The binder covered a patch of thymidylate synthase where helices and strands meet exposed loops. Lysines and arginines dotted this surface, alongside acidic side chains, glycine-rich stretches with accessible backbone, and some hydrophobic residues.

The target sequence: MKDTYRTIIKPVTDIIYKDKSSKFIGYLYPVTTEKEVKKYLEAVKKEHFSARHWCYAYQLGKEHFTYRANDDGEPSGTAGLPIYRQIQSFELTNVLLIIVRYFGGIKLGVSGLITAYKTTAQLTLQEAEIEERTIDLTYQIVFDYKDMNKVMKIIKDRNLTIVSQTMEMNCTLLVEVRKAEASYVEQLFEQLYEVTIEKLED

The starting antibody Fv, numbered sequentially along each chain: VH: EVKLLESGGGLVQPGGSQKLSCAASGFDFDDYHMSWVRQAPGKGLEWIGEIGPDEDIINYTPSLKDKFIISRDNAKNTLYLQMSKVRSEDTALYYCARRDETGLDYWGQGTTLTVSS VL: DIVMTQAAFSNPVTLGTSASISCRSSKSLDEFGGSNNIYWYLQKPGQSPQLLIYQLSNRASGVPDRFSSSGSGTDFTLRISRVEAEDVGVYYCAQLLDKVLTFGGGTKLEIK

A model of the two together, with the target as the first chain:
């Protein structure tokens, strides 16, 4: 079972490709929400307010992907889809790739448009610093103070990350567990009498 | 010189089928999206849909999707519109148009379909 | 579905004066940066439609600079400065959204 995903660690900007007097400029951003996508797209449009097209594609998510490919007035399927196919080819998620076109007066046709957007996307992605990350699940662990040492030993031995703790009548921890190890970690806590473990859905 | 010539209109009875054609010349037909647009008598323009060069990309106005089938034959430089179960509301002038980076940049003169009981 | 609304007639204009034609979308066109996918077409009497404006404000080839277009959100305007007799016809706005092109009902420009 794969429990990793690939993403970029910093933006790539101003990657230029020229074809038949048209200029194509690539921008690649790390994003996790559509709100961030909108923000970057608005910023690029403001910087390039006189451009003819601001085509883009993005993919979000770690396992259940959401994506969009947008042609921004180019003929359907000639810009956004070529960009998105390059994101897929590089096996990336949580990325936004924007390609700005300044029209040079010569129409490229469908084949020329596809080639230009594909090539610009590829050149832009080739400059990316790619990082592989784990997919983590969040668990709630509820226990009495008498079991603190046992609970903390499992957390330490399995190198789990505590994301919050609440110490009231009893103890409640929220921990992150790498998905591939989740079943084993569940078994370790389920063996502890009077300790409750529950997977949280986010 | 870009030329688009529609044909295949005429009189059709309600419930019948019809196939319209659009012959293209003067440009590389295989490298352009093509569209159908209709105009009922005395009414405005209604976009029917479009088709890409490889027929992998076909988009329709949603309310018309089940009624029309757009196709093309690149070897014959011809665009087609297949209509089924025609109704009097389908009486219109049917235009063929080319789609480029700027929009529907060239239009034919249209072919008239009349649906009459 | 998007509905593009236009008045069926403009106010008649005197040759040489300005005309404005309004177009309203039933839905805000602000997906990721605004209303760039607005188009204007002219259908002169007895002729096929012709492209005037694409992507909000860009004139098609051969269109005089007395034609301009602007707008945002749901409201768009085509402006014709110094109207000429050959400008008579029906003006259609159109929007491209989610790969579907939707025309307005058309506005007939009339000369006094």
């Amino acid at each position: 079972m794969k429990d990793t995903y690939r993403t970029i660690i910093k933006p790539v900007t101003d990657i230029i490709y020229k074809d038949k007097s048209s200029k194509f400029i690539g921008y690649l951003y790390p994003v996790t929400t559509e709100k961030e996508v909108k923000k970057y797209l608005e910023a690029v449009k403001k910087e390039h307010f006189s451009a003819r097209h601001w085509c883009y594609a993005y993919q979000l998510g770690k396992e259940h992907f959401t994506y969009r490919a947008n042609d921004d007035g180019e003929p359907s399927g000639t810009a956004g889809l070529p960009i998105y196919r390059q994101i897929q080819s590089f096996e990336l998620t949580n990325v936004l790739l924007i390609i700005v076109r300044y029209f040079g007066g010569i129409k490229l046709g469908v084949s020329g448009l596809i080639t230009a957007y594909k090539t610009t996307a590829q050149l832009t992605l080739q400059e990316a610093e790619i990082e592989e990350r784990t997919i983590d699940l969040t668990y709630q662990i509820v226990f009495d103070y008498k079991d603190m040492n046992k609970v903390m030993k499992i957390i330490k031995d399995r190198n789990l990350t505590i994301v919050s703790q609440t110490m009231e009548m009893n103890c409640t921890l929220l921990v992150e567990v790498r998905k591939a190890e989740a079943s084993y970690v569940e078994q370790l806590f389920e063996q502890l009498y009077e300790v409750t473990i529950e997977k949280l859905e986010d | 010189e870009v030329k688009l010539l529609e044909s295949g209109g005429g009189l059709v009875q309600p419930g019948g089928s019809q196939k319209l054609s659009c012959a293209a010349s003067g440009f590389d037909f295989d490298d352009y999206h093509m569209s159908w647009v209709r105009q009922a008598p005395g009414k405005g323009l209604e976009w029917i849909g479009e088709i890409g060069p490889d027929e992998d990309i076909i988009n329709y106005t949603p309310s018309l999707k089940d009624k029309f089938i757009i196709s093309r034959d690149n070897a014959k430089n011809t665009l087609y519109l297949q209509m089924s179960k025609v109704r009097s509301e389908d009486t219109a002038l049917y235009y063929c148009a080319r789609r480029d980076e700027t929009g529907l940049d060239y239009w034919g003169q249209g072919t008239t379909l009349t649906v009459s009981s | 579905d998007i509905v593009m609304t236009q008045a069926a007639f403009s106010n008649p204009v005197t040759l040489g004066t300005s005309a404005s034609i309004s177009c309203r979308s039933s839905k805000s066109l602000d997906e990721f940066g605004g209303s760039n996918n607005i188009y204007w077409y002219l259908q002169k009497p007895g002729q096929s439609p012709q492209l005037l404006i694409y992507q909000l404000s860009n004139r098609a080839s051969g269109v005089p600079d007395r034609f301009s277009s602007s707008g945002s959100g749901t409201d768009f305007t085509l402006r014709i400065s110094r109207v000429e007799a050959e400008d008579v016809g029906v003006y259609y706005c159109a929007q491209l959204l989610d790969k579907v092109l939707t025309f307005g009902g058309g506005t007939k420009l009339e000369i006094k």

Every structure and binding outcome here was computed, not measured. Each variant was built on the best design so far, the incumbent, and compared with it.

The first variant was heavy D100L + light Y54R. Heavy D100, in CDR-H3, had formed a salt bridge with target K107, while the framework residue light Y54 lay against target R52 and hydrogen-bonded to it. Predicted affinity fell sharply, and no reliable complex emerged. Leucine cannot pair with a lysine's charge, and arginine would face another arginine, so either mutation could have been responsible.

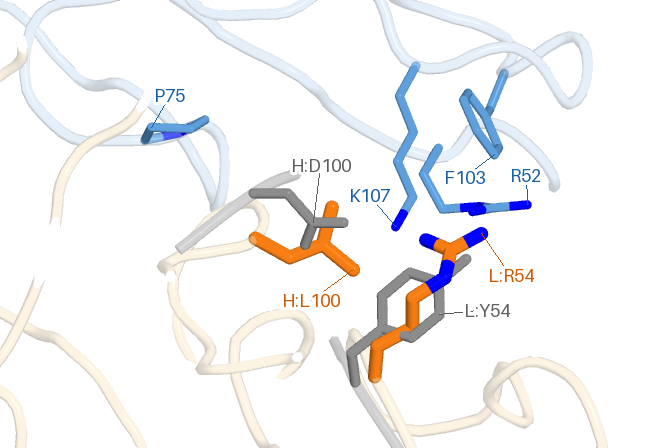
Heavy D100L + light Y54R overlaid on the incumbent's pose near target R52 and K107, with old side chains gray, new ones orange and target residues blue. In every panel, a dashed line is a polar contact in that particular model; the text follows the consensus of the predictions, so the two can differ.

Next came heavy D31H + heavy H33I + light Q55N. In CDR-H1, D31 had hydrogen-bonded to target V110 and S111, and H33 to the backbone of target S76. Light Q55 had bonded to the backbone of target D72. The modelled interaction became far weaker, with no dependable placement. Disrupted hydrogen bonding was a plausible cause, though no single mutation could be blamed.

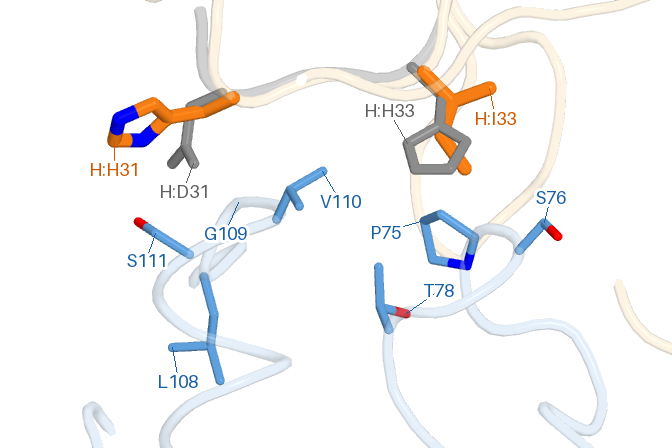
Heavy D31H + heavy H33I overlaid on the incumbent's pose, with target P75, S76, V110 and S111.

Heavy D100L + light G33Q replaced the partner of target K107 and a CDR-L1 glycine whose backbone bonded to target K45. The pair was predicted to be very harmful, leaving the binding geometry uncertain. Suspicion fell again on the missing aspartate, although replacing a glycine can also strain a loop.

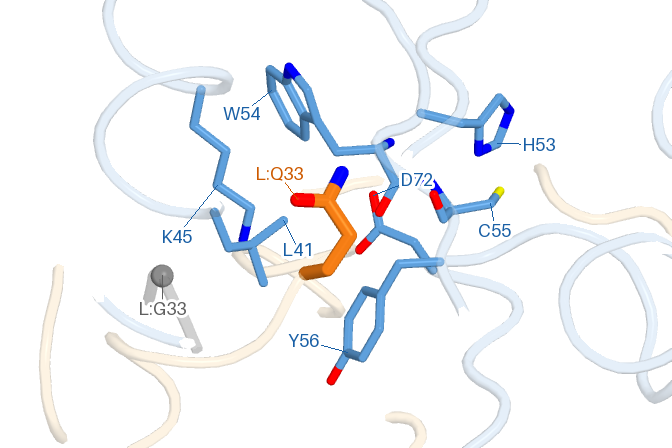
Light G33Q overlaid on the incumbent's pose, with target L41, K45 and W54.

In heavy R99G + light N58S, the CDR-H3 arginine had touched target P75 and bonded to the backbone of target G73, and the CDR-L2 asparagine had rested against target R52. Predicted affinity held about level, so the incumbent stayed. The glycine made no lasting contact, but the serine hydrogen-bonded to R52, and light D98 gained a salt bridge with target R68. Either the arginine mattered little or these gains offset its loss.

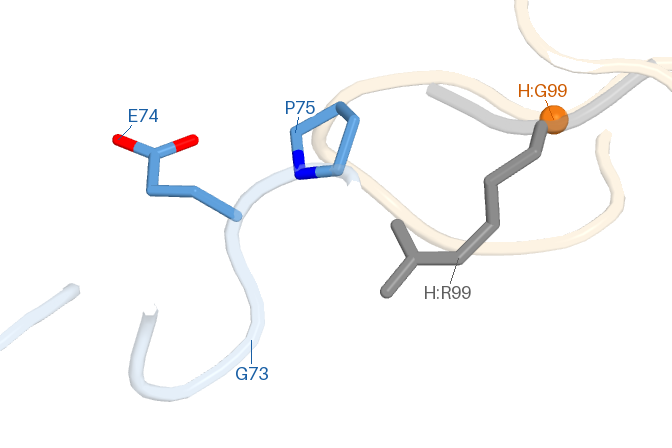
Heavy R99G beside target G73, E74 and P75.

Heavy H33N + light N58F changed the histidine at target P75 and S76 and the asparagine beside target R52. Predicted affinity rose, and this variant became the incumbent. Heavy N33 preserved the histidine's contacts, and light F58 lay against R52. Elsewhere, heavy E50 bonded to the S76 backbone and light D98 paired with target R68. An aromatic ring suits arginine's flat, charged group, and a smaller residue at heavy 33 may have made room around S76, but neither mutation was tested alone.

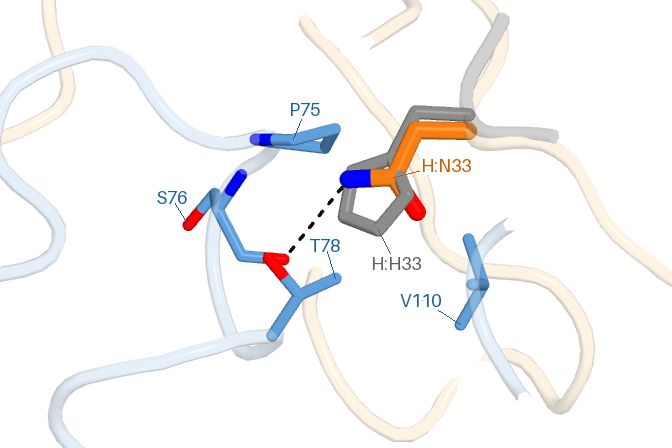
Heavy H33N with target P75, S76, T78 and V110.

Heavy N33P + heavy D100I + heavy E101G altered the partners of target S76 and K107, plus a glutamate that formed a salt bridge with target R101 and bonded to the backbone of target L108. This was expected to be a much weaker binder, and it could not be placed convincingly. Stripping both charges from CDR-H3 probably hurt, and proline could not replace asparagine's hydrogen bonding.

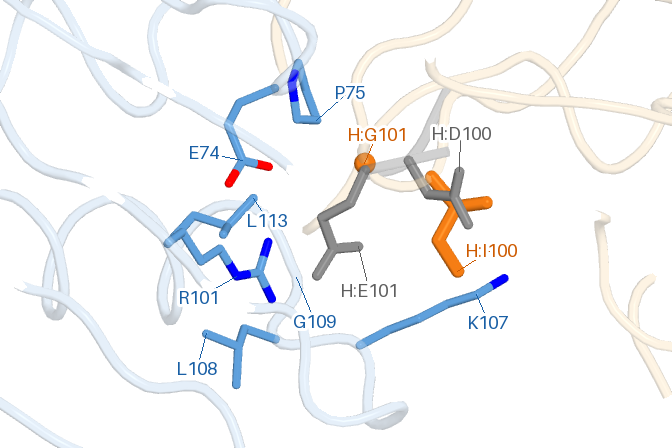
Heavy E101G + heavy D100I overlaid on the incumbent's pose, with target R101, K107 and L108.

The variant heavy D100L + light F32L + light N37P changed the aspartate at target K107 and two CDR-L1 residues: F32, against target K38 and Y56, and N37, against target D72. Predicted affinity dropped steeply, with no trustworthy structure to inspect. The lost salt bridge was a recurring suspect, though proline might also have distorted the light-chain loop.

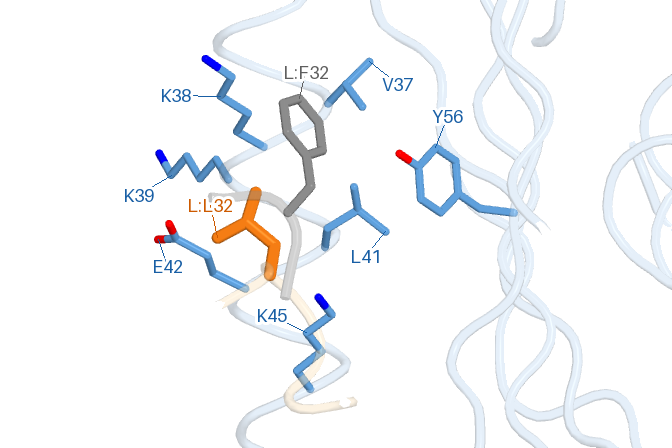
Light F32L overlaid on the incumbent's pose, with target K38, L41 and Y56.

With heavy I57Y + heavy R99H + light S35N, the old isoleucine in CDR-H2 had touched target S76 and G77, the arginine had reached target G73 and P75, and the serine had no stable partner. The modelled interaction got weaker. The tyrosine retained only S76, the histidine merely grazed P75, and the asparagine found no partner. Heavy E50 and N59 lost their hydrogen bonds to S76, suggesting that the bulky ring unsettled this loop's fit.

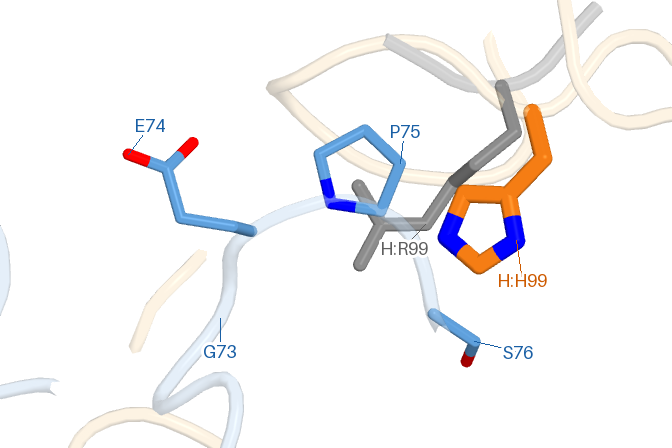
Heavy R99H beside target G73, E74, P75 and S76.

Heavy I57R + heavy N59E + heavy R99I revisited that isoleucine and arginine, along with an asparagine hydrogen-bonded to target S76. The combination was predicted to be harmful. Heavy R57 touched only target G77, heavy E59 scarcely reached S76, and heavy I99 kept target P75 without the bond to G73. Long, charged side chains may have been a poor match for this small, neutral stretch.

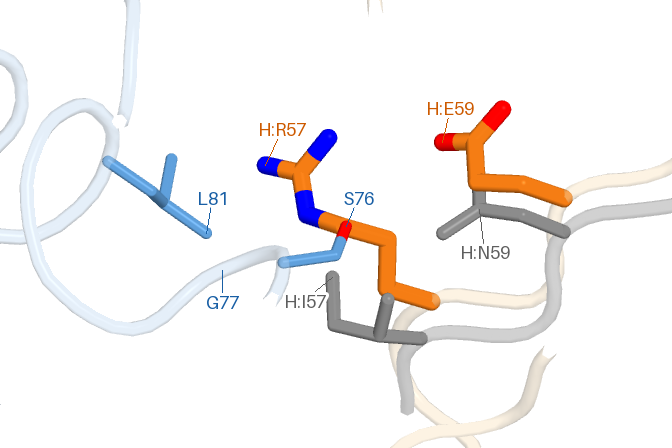
Heavy I57R + heavy N59E with target S76, G77 and L81.

Light F32L + light N37K + light V100I replaced the ring against target K38 and Y56, the asparagine at target D72, and a CDR-L3 valine with no persistent contact. Predicted affinity was essentially unchanged, and the incumbent remained. The leucine settled against target K38 and L41, the lysine formed a salt bridge with D72, and the isoleucine stayed unengaged. The ring appeared dispensable, and the added charge pair brought no evident net benefit.

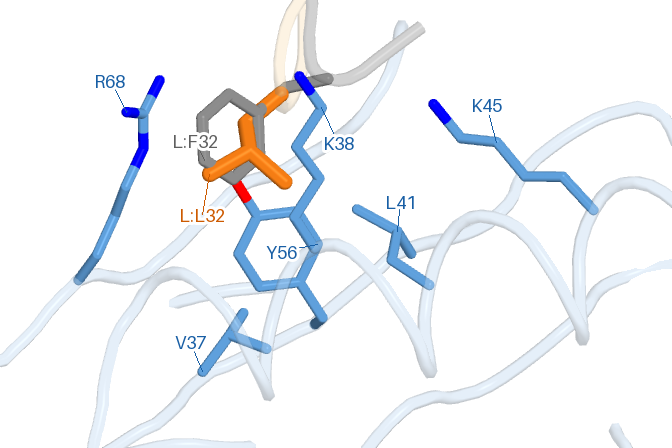
Light F32L with target V37, K38, L41 and Y56.

Heavy T102E + light F32L + light G34E combined the same phenylalanine mutation with changes at a CDR-H3 threonine and a CDR-L1 glycine, neither of which had steadily touched the target. The modelled interaction got stronger, and all three mutations were carried forward. Heavy E102 formed a salt bridge with target K107, light E34 formed one with target R68, and light L32 nestled against target E34, V37 and K38. Since F32L had also appeared in a neutral variant, the acids were the likelier contributors.

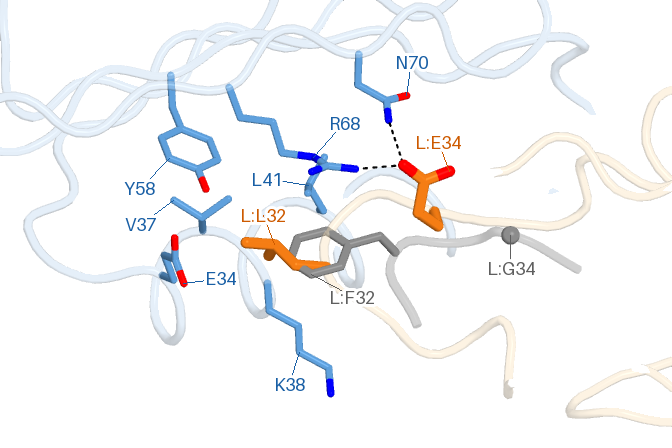
Light F32L + light G34E with target E34, V37, K38 and R68.

Heavy E102T + light Q55H restored the threonine opposite target K107 and replaced a glutamine that now hydrogen-bonded to target H53 and the backbones of R52 and D72. Predicted affinity fell. The threonine lost touch with the target, although heavy D105 paired with K107 instead. The histidine kept the R52 bond and met target W54, but gave up the H53 and D72 bonds. Losses at either site could have explained the decline.

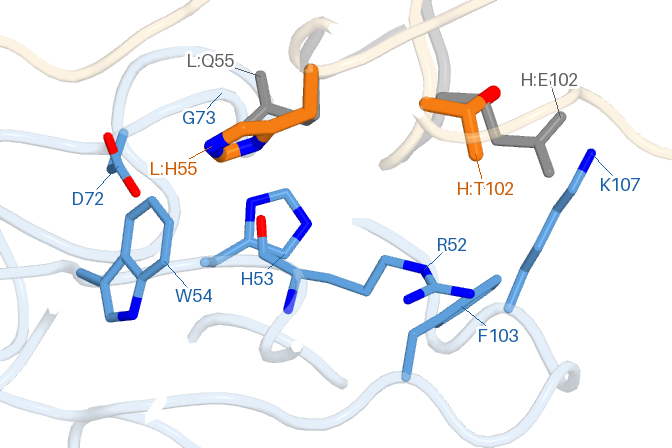
Light Q55H + heavy E102T with target R52, H53, D72 and K107.

Heavy R99T + heavy E102S + light Y54A shortened the residues contacting target G73 and P75, K107, and R52, respectively. This variant was expected to be a weaker binder. The threonine only brushed P75, the serine bonded to R52 instead of K107, and the alanine lost contact. Because heavy R99 had earlier been removed without net cost, the missing glutamate and tyrosine seemed the better explanations.

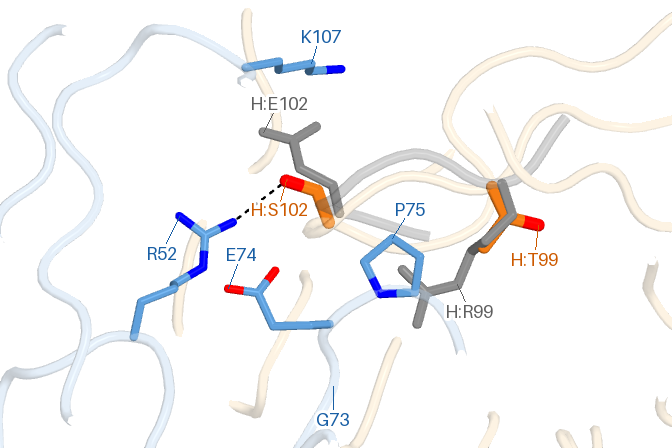
Heavy R99T + heavy E102S with target R52, G73, P75 and K107.

In heavy Y32G + heavy E50K + heavy D100E, the tyrosine had only skimmed target V110, the glutamate had hydrogen-bonded to target S76, and the aspartate had paired with target K107. The modelled interaction weakened drastically, and no credible arrangement was found. Keeping the charge at heavy 100 was not enough here. The extra length might have mattered, but so might the charge reversal at heavy 50 or a loosened CDR-H1.

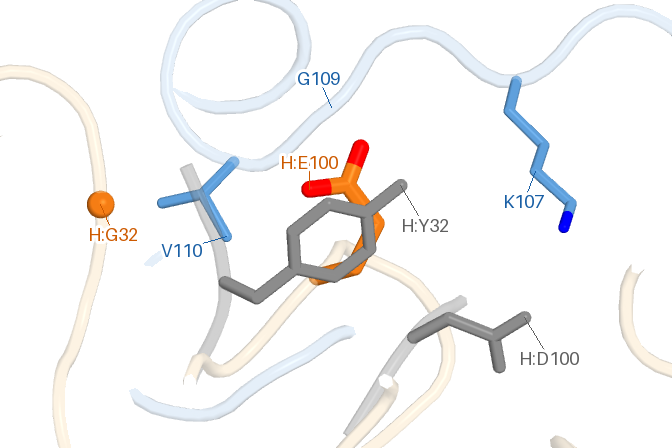
Heavy D100E + heavy Y32G overlaid on the incumbent's pose, with target K107, G109 and V110.

The best design overall carried heavy H33N + heavy T102E + light F32L + light G34E + light N58F. It had a confidently modelled interface and was expected to be a far stronger binder than the starting antibody.

Its sequence: VH: EVKLLESGGGLVQPGGSQKLSCAASGFDFDDYNMSWVRQAPGKGLEWIGEIGPDEDIINYTPSLKDKFIISRDNAKNTLYLQMSKVRSEDTALYYCARRDEEGLDYWGQGTTLTVSS VL: DIVMTQAAFSNPVTLGTSASISCRSSKSLDELGESNNIYWYLQKPGQSPQLLIYQLSFRASGVPDRFSSSGSGTDFTLRISRVEAEDVGVYYCAQLLDKVLTFGGGTKLEIK

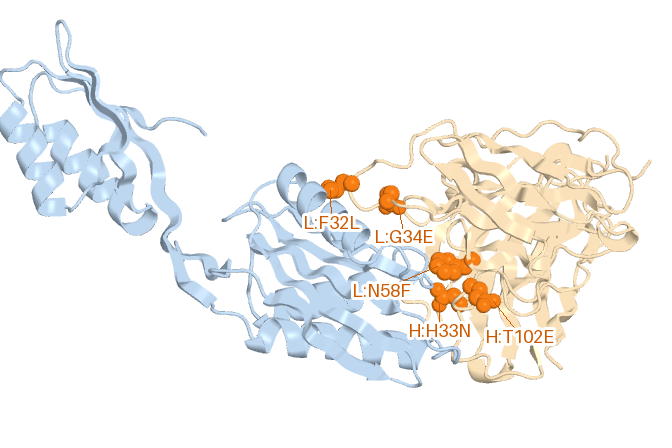
The final complex, with the target pale blue, the binder pale orange and side chains that differ from the start as orange spheres.

On this target, the predictions favored acids facing the basic residues: heavy D100 and E102 at target K107, heavy E101 at target R101, and light E34 and D98 at target R68. Target R52 was best served by aromatic neighbors, light Y54 and F58, while leucine sufficed at light 32 beside target V37 and K38. The preferred design also placed hydrogen-bonding side chains along the target's loops: heavy D31 at V110 and S111, heavy N33 and E50 at S76, and light Q55 at D72 and nearby H53.

The predictions argued most consistently against replacing heavy D100, since every variant that did so fared far worse, though each carried other mutations. With the same caveat, they disfavored removing heavy E102, swapping heavy I57 for tyrosine or arginine, giving up the ring at light 54, and putting proline at heavy 33 or light 37.